A phenylalanine in a loop, set between a methionine and a pair of glycines, marked the chosen site on a TfoX N-terminal domain-containing protein. The binder was a nanobody, numbered sequentially along its chain. All structures and binding effects came from computed models, not measurements.

Target: MPAPLPDYVTHSVELLSPLGAVRILRMFGGFGLYVDDVFMALVANEQLYLKADDTTRGRFEAAGCRPFVYEGGSKTVTMSYWTAPDDALESPALMLPWARLAFEAGLRARAAKTRTKRPPTRGKSSS

Starting nanobody: EVQLVESGGGLVQAGGSLRLSCVASGITLGNRLMAWYRQPPGNERDWVATIIRDITKYADSVKGRFTVSRDNAKNTLYLQMNSLEPEDTATYYCWDERYEIWGQGTLVTVSS

Backbone model:
């Protein structure tokens, strides 16, 4: 039986919902978020972080966003998940441009794992 | 192609130990964020343990009993499971964050 989700997780799900169906993966001290089965966000330390890659990272940096820093003992690891601008937290409409960047980064990661093969046919047969 | 293949599952008595392996191909594990998940019969997939570089974290239900480690020479992620309980019965999966890849799973059955 799943535990009730904290409000900050529910809010994060709401912010991403215009993109598609949000699914949650429990993770190390937080939550991973899929949109339409694309892994594209984390919720950690009560904050939403959006997936970025070499293509999109500059957009987050230029807007003054901060990367997720994972800490263990005296060591840290900076991950390629970034906050959105503060105003994006106010509504799904303001979040949407940033959520699309994260979704696109997630799609690129999926494509990269199968780059030497044709993409598999997905979804239902055409009717 | 990038693949993760788990092995080492099986039937074990309560109180026993098993070591699971996750062998990666098409990528070098290095310092990547990787995790073990498990799916008990008829239930959702639950997080078990995570490693990134030399930082490890564990679900409360397995702390002190399970240890995740990585051997980069063998390109293999390990899960050492001690003091196994019937509640640990599940299919165990390894996961790679960078490409969001799941292995196919290895079944662990703990009999009372």
């Amino acid at each position: 039986m799943p535990a009730p989700l904290p409000d900050y997780v529910t809010h994060s799900v709401e912010l991403l919902s215009p993109l598609g169906a949000v699914r949650i993966l429990r993770m190390f001290g937080g939550f991973g978020l899929y949109v339409d089965d694309v892994f594209m966000a984390l919720v950690a330390n009560e904050q939403l972080y959006l997936k970025a890659d070499d293509t999109t990272r500059g957009r987050f940096e230029a807007a003054g966003c901060r990367p997720f820093v994972y800490e263990g003992g005296s060591k840290t690891v900076t991950m390629s998940y970034w906050t959105a601008p503060d105003d994006a937290l106010e509504s799904p409409a303001l979040m949407l441009p940033w959520a699309r960047l994260a979704f696109e980064a997630g799609l690129r990661a999926r494509a990269a794992k199968t780059r030497t093969k044709r993409p598999p046919t997905r979804g239902k047969s055409s009717s | 192609e990038v693949q993760l293949v788990e092995s080492g599952g099986g039937l074990v008595q309560a109180g026993g130990s098993l070591r699971l392996s996750c062998v990666a191909s098409g990528i070098t594990l290095g310092n990547r964020l990787m995790a073990w998940y498990r799916q008990p019969p008829g239930n959702e997939r639950d997080w078990v343990a995570t490693i990134i570089r030399d930082i490890t974290k564990y679900a409360d239900s397995v702390k002190g009993r399970f240890t995740v480690s990585r051997d980069n020479a063998k390109n293999t992620l390990y899960l050492q499971m001690n003091s196994l309980e019937p509640e640990d019965t599940a299919t165990y999966y390894c996961w790679d964050e960078r490409y969001e890849i799941w292995g196919q799973g290895t079944l662990v059955t703990v009999s009372s």

The nanobody's framework met target Leu25 through Phe28, its CDR2 loop lay along Tyr70 through Val77, and CDR3 reached Phe39, Lys51 and the helix carrying Lys113. Each mutant was made from, and compared with, the best design so far, called the reference. Below, substituted residues belong to the nanobody and their partners to the target.

## Mutant 1: positions 33, 55 and 57

The substitutions were Leu33 to Gly in CDR1, and Ile55 to Leu and Lys57 to Tyr in CDR2. Leu33 had touched Phe28 and Met79, Ile55 had met Tyr70, Gly72 and Lys75, and Lys57 had rested on Tyr70. The combination was expected to reduce affinity greatly. No reliable complex emerged, so no single cause could be identified.

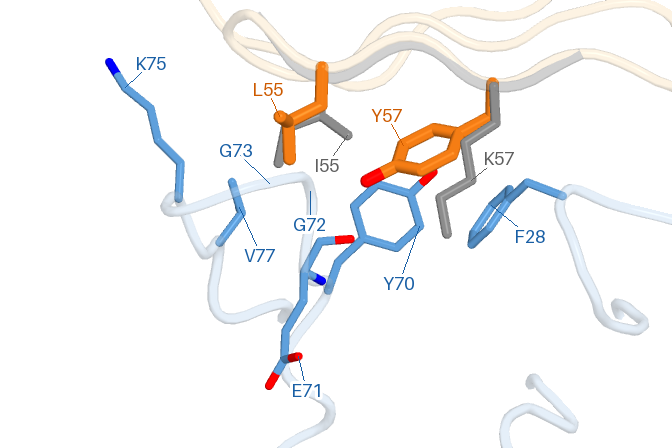
Ile55 to Leu and Lys57 to Tyr, overlaid on the reference pose near target Tyr70 and Lys75, with old side chains gray, new ones orange and target residues blue. These views use one predicted model apiece and draw its polar contacts as dashes; the text follows the consensus of the predictions, so the two can differ.

## Mutant 2: positions 99 and 100

In CDR3, Tyr99 and Glu100 both became Trp. Tyr99 had lain against Ala112 and Lys113, while Glu100 touched Phe39 and hydrogen-bonded to Tyr34 and, through its backbone, Lys113. A large reduction in affinity was expected. The binding mode became uncertain, perhaps because adjacent indole rings were too bulky.

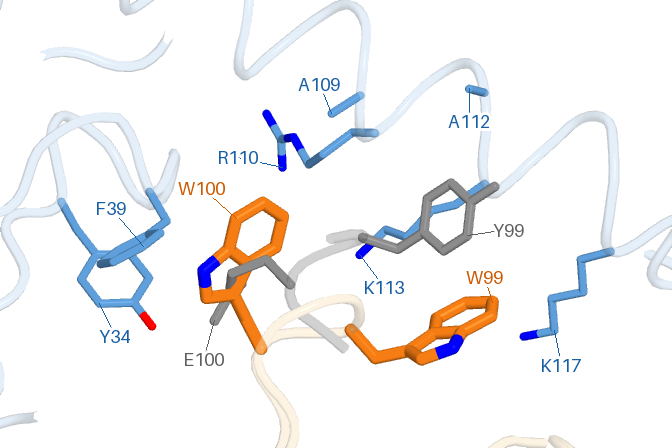
Tyr99 to Trp and Glu100 to Trp near target Tyr34, Phe39 and Lys113.

## Mutant 3: positions 57 and 98

Lys57 to Arg altered a partner of Tyr70, and Arg98 to Gln altered a CDR3 residue that only grazed Lys51 and Ala109. Affinity was expected to stay about the same, and the reference stood. Arg57 kept Tyr70 and added a hydrogen bond to the Glu71 backbone, while Gln98 remained peripheral.

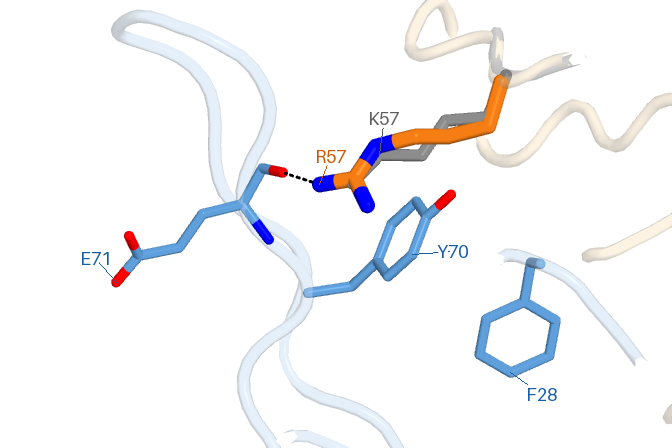
Lys57 to Arg near target Phe28, Tyr70 and Glu71.

## Mutant 4: positions 54 and 98

Asp54 to Phe replaced a CDR2 salt-bridge partner of Lys75, alongside Arg98 to Asn at the interface's edge. This pair was expected to reduce affinity. Phe54 still touched Lys75 but could not pair with its charge, a plausible cost. Nanobody Arg53 and Glu100 also lost hydrogen bonds to target Thr76 and Tyr34, respectively.

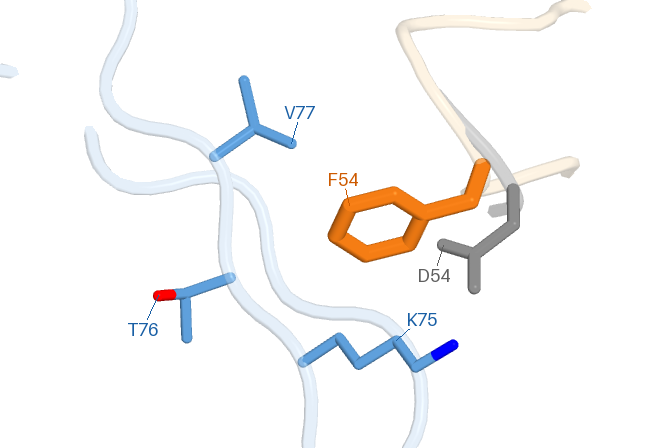
Asp54 to Phe near target Lys75, Thr76 and Val77.

## Mutant 5: positions 55 and 99

Ile55 to Pro and Tyr99 to Ala changed side chains resting on Tyr70 and the Lys113 helix, respectively. Together they were expected to reduce affinity sharply. The nanobody found no dependable placement, possibly because two separate patches had lost nonpolar surface.

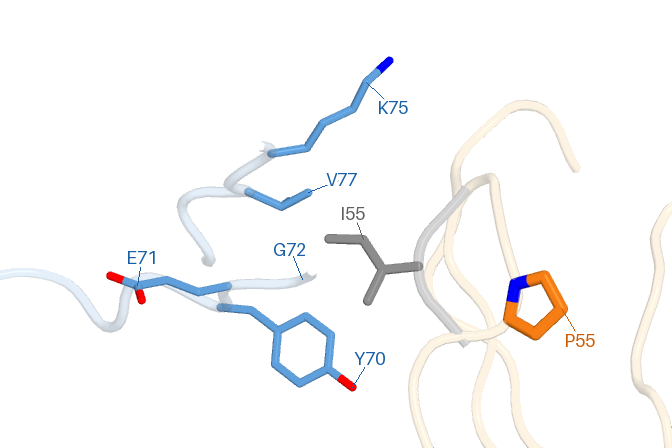
Ile55 to Pro, overlaid on the reference pose near target Tyr70, Gly72 and Lys75.

## Mutant 6: positions 33, 97 and 99

Leu33 to Asn and Tyr99 to Ser accompanied Glu97 to Leu in CDR3. Besides the Phe28 and helix contacts, these affected Glu97's salt bridge with Lys51 and hydrogen bond to Tyr81. Much lower affinity was expected. The nanobody shifted, Asn33 met Tyr70, and Leu97 and Ser99 made only glancing contact. Exchanging polar and nonpolar groups had probably mismatched the surfaces.

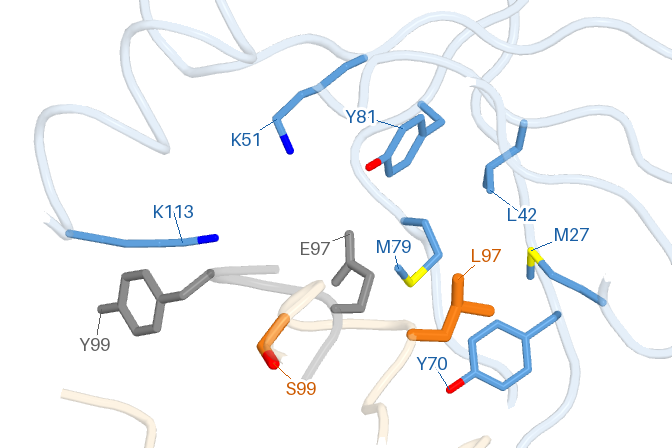
Glu97 to Leu and Tyr99 to Ser near target Lys51, Tyr81 and Lys113.

## Mutant 7: positions 33 and 54

Leu33 to Asn was paired with Asp54 to Thr, altering the partners of Phe28, Met79 and Lys75. The models pointed to reduced affinity. Asn33 merely brushed Met79, and Thr54 offered Lys75 a hydrogen bond in place of the salt bridge. Either loss could have contributed.

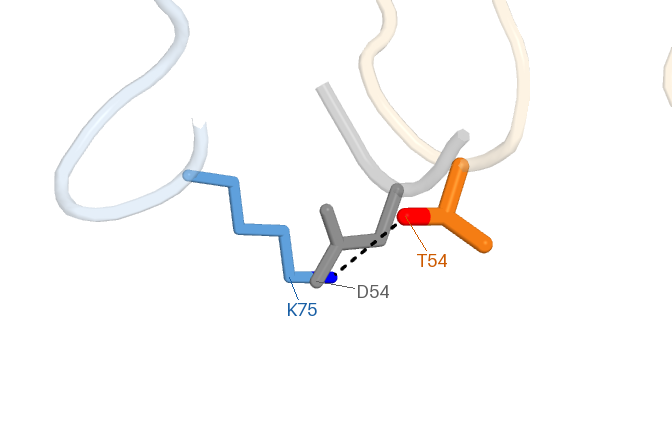
Asp54 to Thr beside target Lys75.

## Mutant 8: positions 52 and 53

Ile52 to Val and Arg53 to Gly both fell in CDR2. Ile52 had touched Tyr70, Val77 and Met79, while Arg53 met Val77 and hydrogen-bonded to the Thr76 backbone. The pair was expected to enhance affinity, and this mutant became the reference. Val52 kept Tyr70 and Val77, Gly53 had no lasting partner, and nanobody Ile55 gained target Glu71. The contacts did not readily explain the gain.

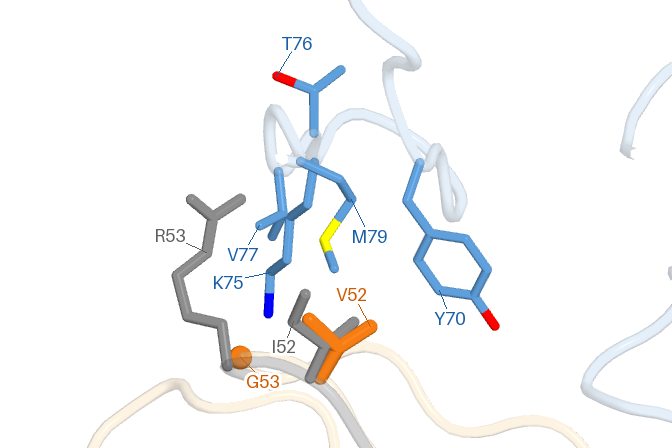
Ile52 to Val and Arg53 to Gly near target Tyr70, Thr76, Val77 and Met79.

## Mutant 9: positions 54, 55 and 57

Asp54 to Ala, Ile55 to Leu and Lys57 to Arg changed the residues facing the stretch from Tyr70 to Lys75. A reduction in affinity was expected. Arg57 again bonded to the Glu71 backbone, but Ala54 formed no salt bridge and Leu55 lost Lys75. A looser hold on that lysine was the likely cause.

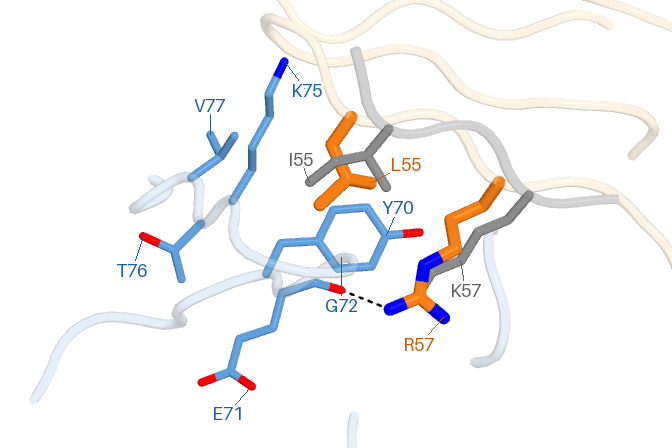
Ile55 to Leu and Lys57 to Arg near target Tyr70, Glu71 and Lys75.

## Mutant 10: positions 33, 55 and 99

Leu33 to Met, Ile55 to Ser and Tyr99 to Ala replaced partners of Phe28 and Met79, Tyr70, and the helix, respectively. These substitutions were expected to reduce affinity severely. Met33 exchanged Met79 for Tyr70, Ser55 only skimmed the target, and Ala99 held Lys113 by a backbone hydrogen bond. Lost nonpolar packing probably contributed.

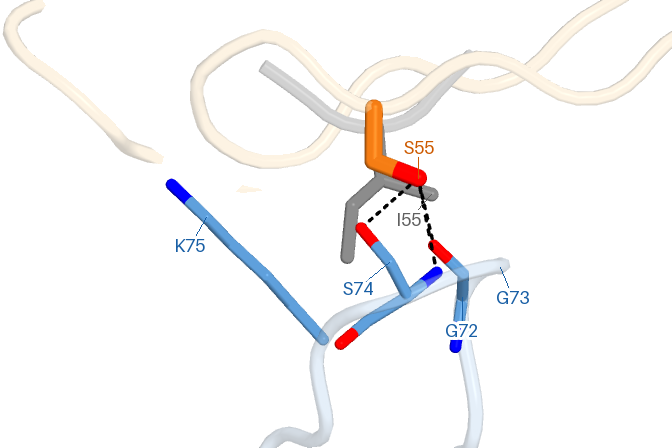
Ile55 to Ser near target Gly72 through Lys75, with the reference overlaid on the new pose.

## Mutant 11: positions 52 and 99

Val52, against Tyr70 and Val77, and Tyr99, against Ala112 and Lys113, both became Trp. Expected affinity fell steeply. No convincing complex formed, suggesting that at least one position lacked room for the ring.

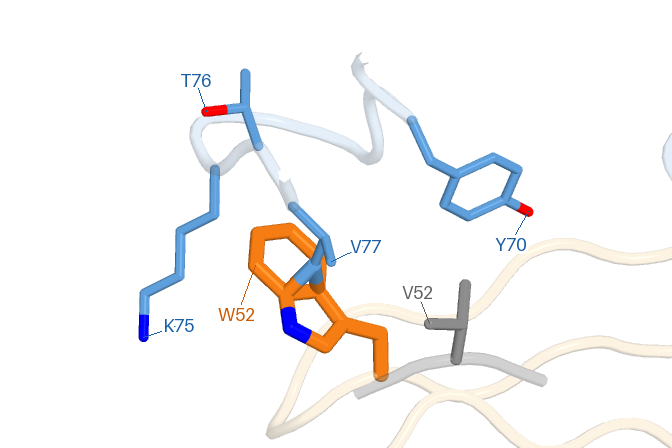
Val52 to Trp near target Tyr70 and Val77.

## Mutant 12: positions 55 and 99

Ile55 to Met, facing Tyr70 through Lys75, was combined with Tyr99 to Trp at the helix. This mutant was expected to reduce affinity greatly. Its placement was unresolved, as with the earlier Trp99 mutants, casting suspicion on that residue without isolating it.

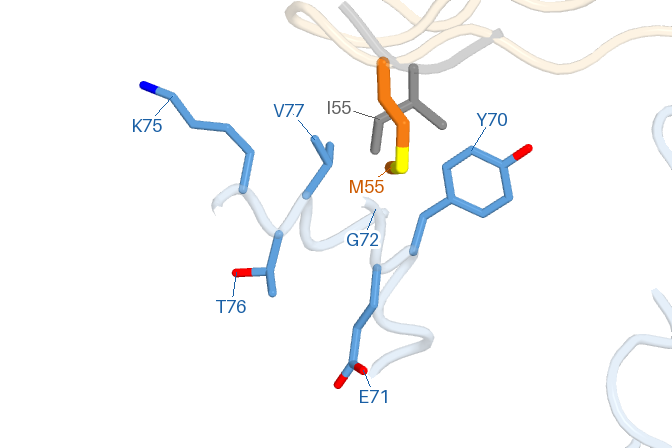
Ile55 to Met near target Tyr70, Glu71, Gly72 and Lys75.

## Mutant 13: positions 97 and 99

Glu97 to Pro and Tyr99 to Val replaced a hydrogen-bond partner of Tyr81 and the ring against Ala112 and Lys113. Enhanced affinity was expected, making this the new reference. Pro97 rested on Phe39, Val99 had no persistent contact, and nanobody Trp95 took over from Glu100 in bonding to target Tyr34. Both new residues restrict backbone motion, which may have favored a better-fitting CDR3.

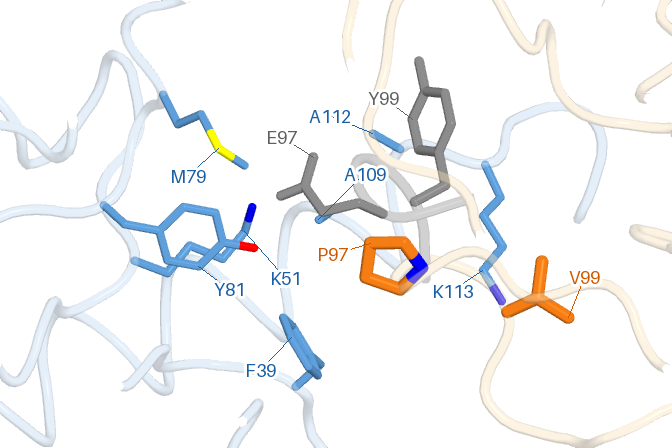
Glu97 to Pro and Tyr99 to Val near target Phe39, Tyr81 and Lys113.

## Mutant 14: positions 31, 53 and 99

Asn31 to Asp in CDR1 joined Gly53 to Arg and Val99 to Tyr. None of the old residues had touched the target consistently. The set was expected to reduce affinity drastically. No trustworthy binding mode remained, and the old contacts offered no explanation.

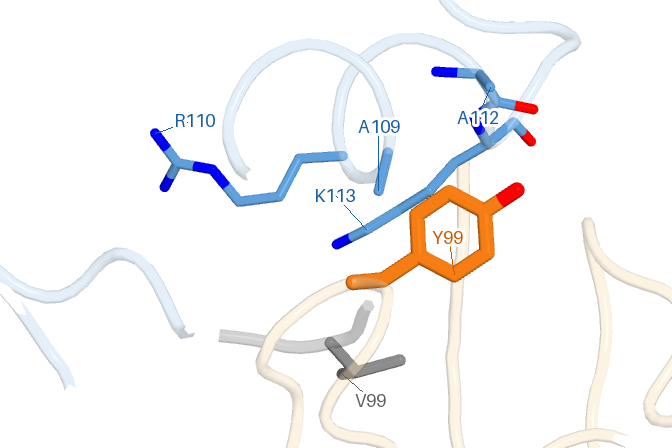
Val99 to Tyr, overlaid on the reference pose near target Ala109, Ala112 and Lys113.

## Mutant 15: positions 97 and 98

Pro97, against Phe39, and Arg98, now against Lys113, both became Glu. The change was expected to reduce affinity. Glu97 recovered Lys51 and Tyr81, whereas Glu98 only brushed Lys51 and Ala109, and nanobody Trp95 lost its bond to target Tyr34. The charge reversal at 98 was a possible, unproven cause.

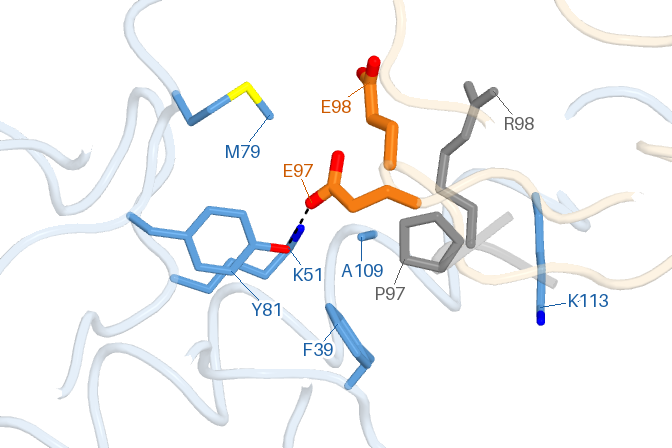
Pro97 to Glu and Arg98 to Glu near target Phe39, Lys51, Tyr81 and Lys113.

## Mutant 16: positions 53 and 99

Gly53 to Arg and Val99 to Tyr, both at positions without stable contacts, were made with Asn31 intact. A large loss of affinity was expected. The complex was again uncertain, so Asp31 had not been necessary for that effect. Both residues had been present at the start, suggesting a mismatch with Val52 or Pro97.

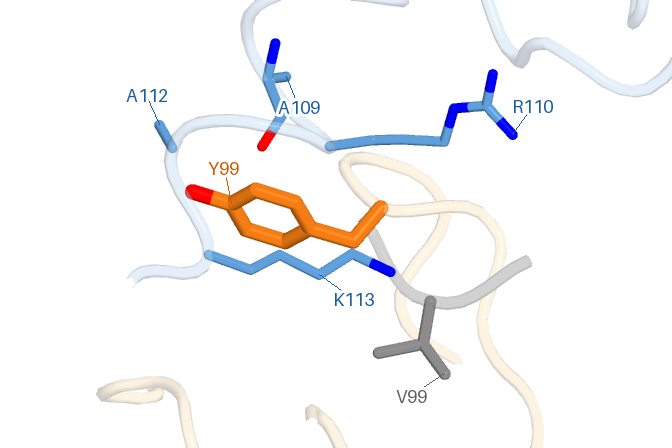
Val99 to Tyr, overlaid on the reference pose beside target Ala109, Arg110, Ala112 and Lys113.

## Mutant 17: positions 53, 97 and 100

Gly53 to Arg, Pro97 to Glu and Glu100 to Asp came together. Gly53 had lacked a partner, Pro97 had touched Phe39, and Glu100 had by now formed a salt bridge with Arg110. The trio was expected to enhance affinity and became the reference. Arg53 met Val77, Glu97 regained Lys51 and Tyr81, and Asp100 touched Phe39 and hydrogen-bonded to Tyr34 and Lys113. Nanobody Asp54 also recovered its salt bridge with target Lys75. This restored polar network plausibly helped. Arg53 and Glu97 were thus tolerated, hinting that Tyr99 and Glu98 had been the liabilities in the preceding mutants.

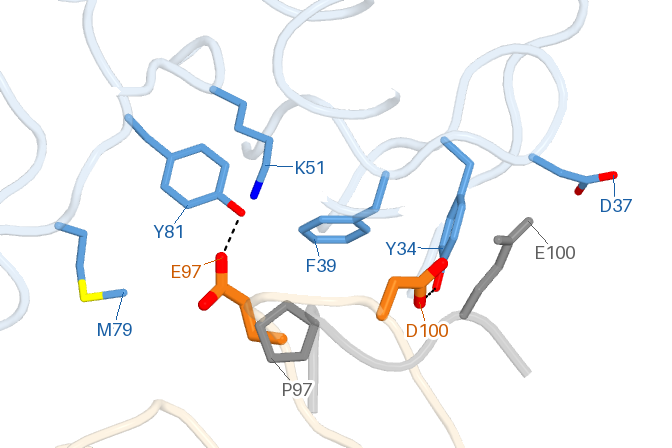
Glu100 to Asp and Pro97 to Glu near target Tyr34, Phe39, Lys51 and Tyr81, with the previous reference overlaid on the new pose.

## The resulting design

Mutant 17 was the best overall, with a confidently modelled interface and an expected affinity far above the start. Its net substitutions were Ile52 to Val, Tyr99 to Val and Glu100 to Asp, none tested alone.

Final nanobody: EVQLVESGGGLVQAGGSLRLSCVASGITLGNRLMAWYRQPPGNERDWVATIVRDITKYADSVKGRFTVSRDNAKNTLYLQMNSLEPEDTATYYCWDERVDIWGQGTLVTVSS

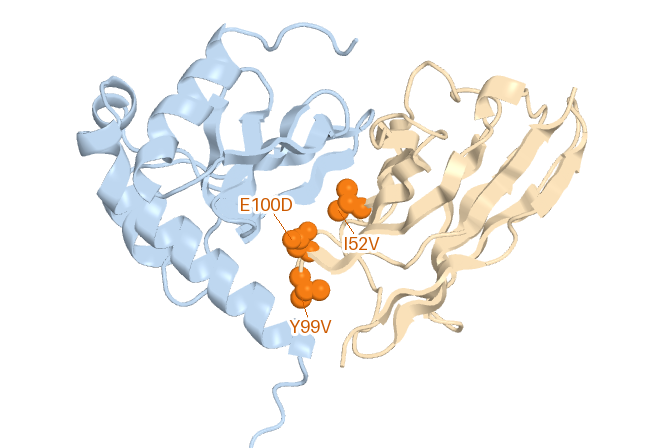
The final complex, with the target pale blue, the nanobody pale orange and side chains that differ from the start as orange spheres.

The predictions favored a nonpolar core. Nanobody Tyr37, Trp47, Trp95 and Trp102, never varied, covered target Leu25, Met27, Phe28 and Phe39. Branched aliphatic residues suited the neighboring surface, with Leu33 against target Met79, Val52 against Tyr70 and Val77, and Ile55 along Tyr70 through Thr76. Compact Val99 suited the helix at target Lys113.

Around this core, the models favored carboxylates: nanobody Asp54 for target Lys75, Glu97 for Lys51 and Tyr81, and Asp100 for Tyr34. Position 57 accepted Lys or Arg. Although always tested in combination, replacements of Leu33, Asp54 or Ile55, Trp at 52, 99 or 100, and Ala or Ser at 99 all accompanied lower predicted affinity, and were the changes to avoid.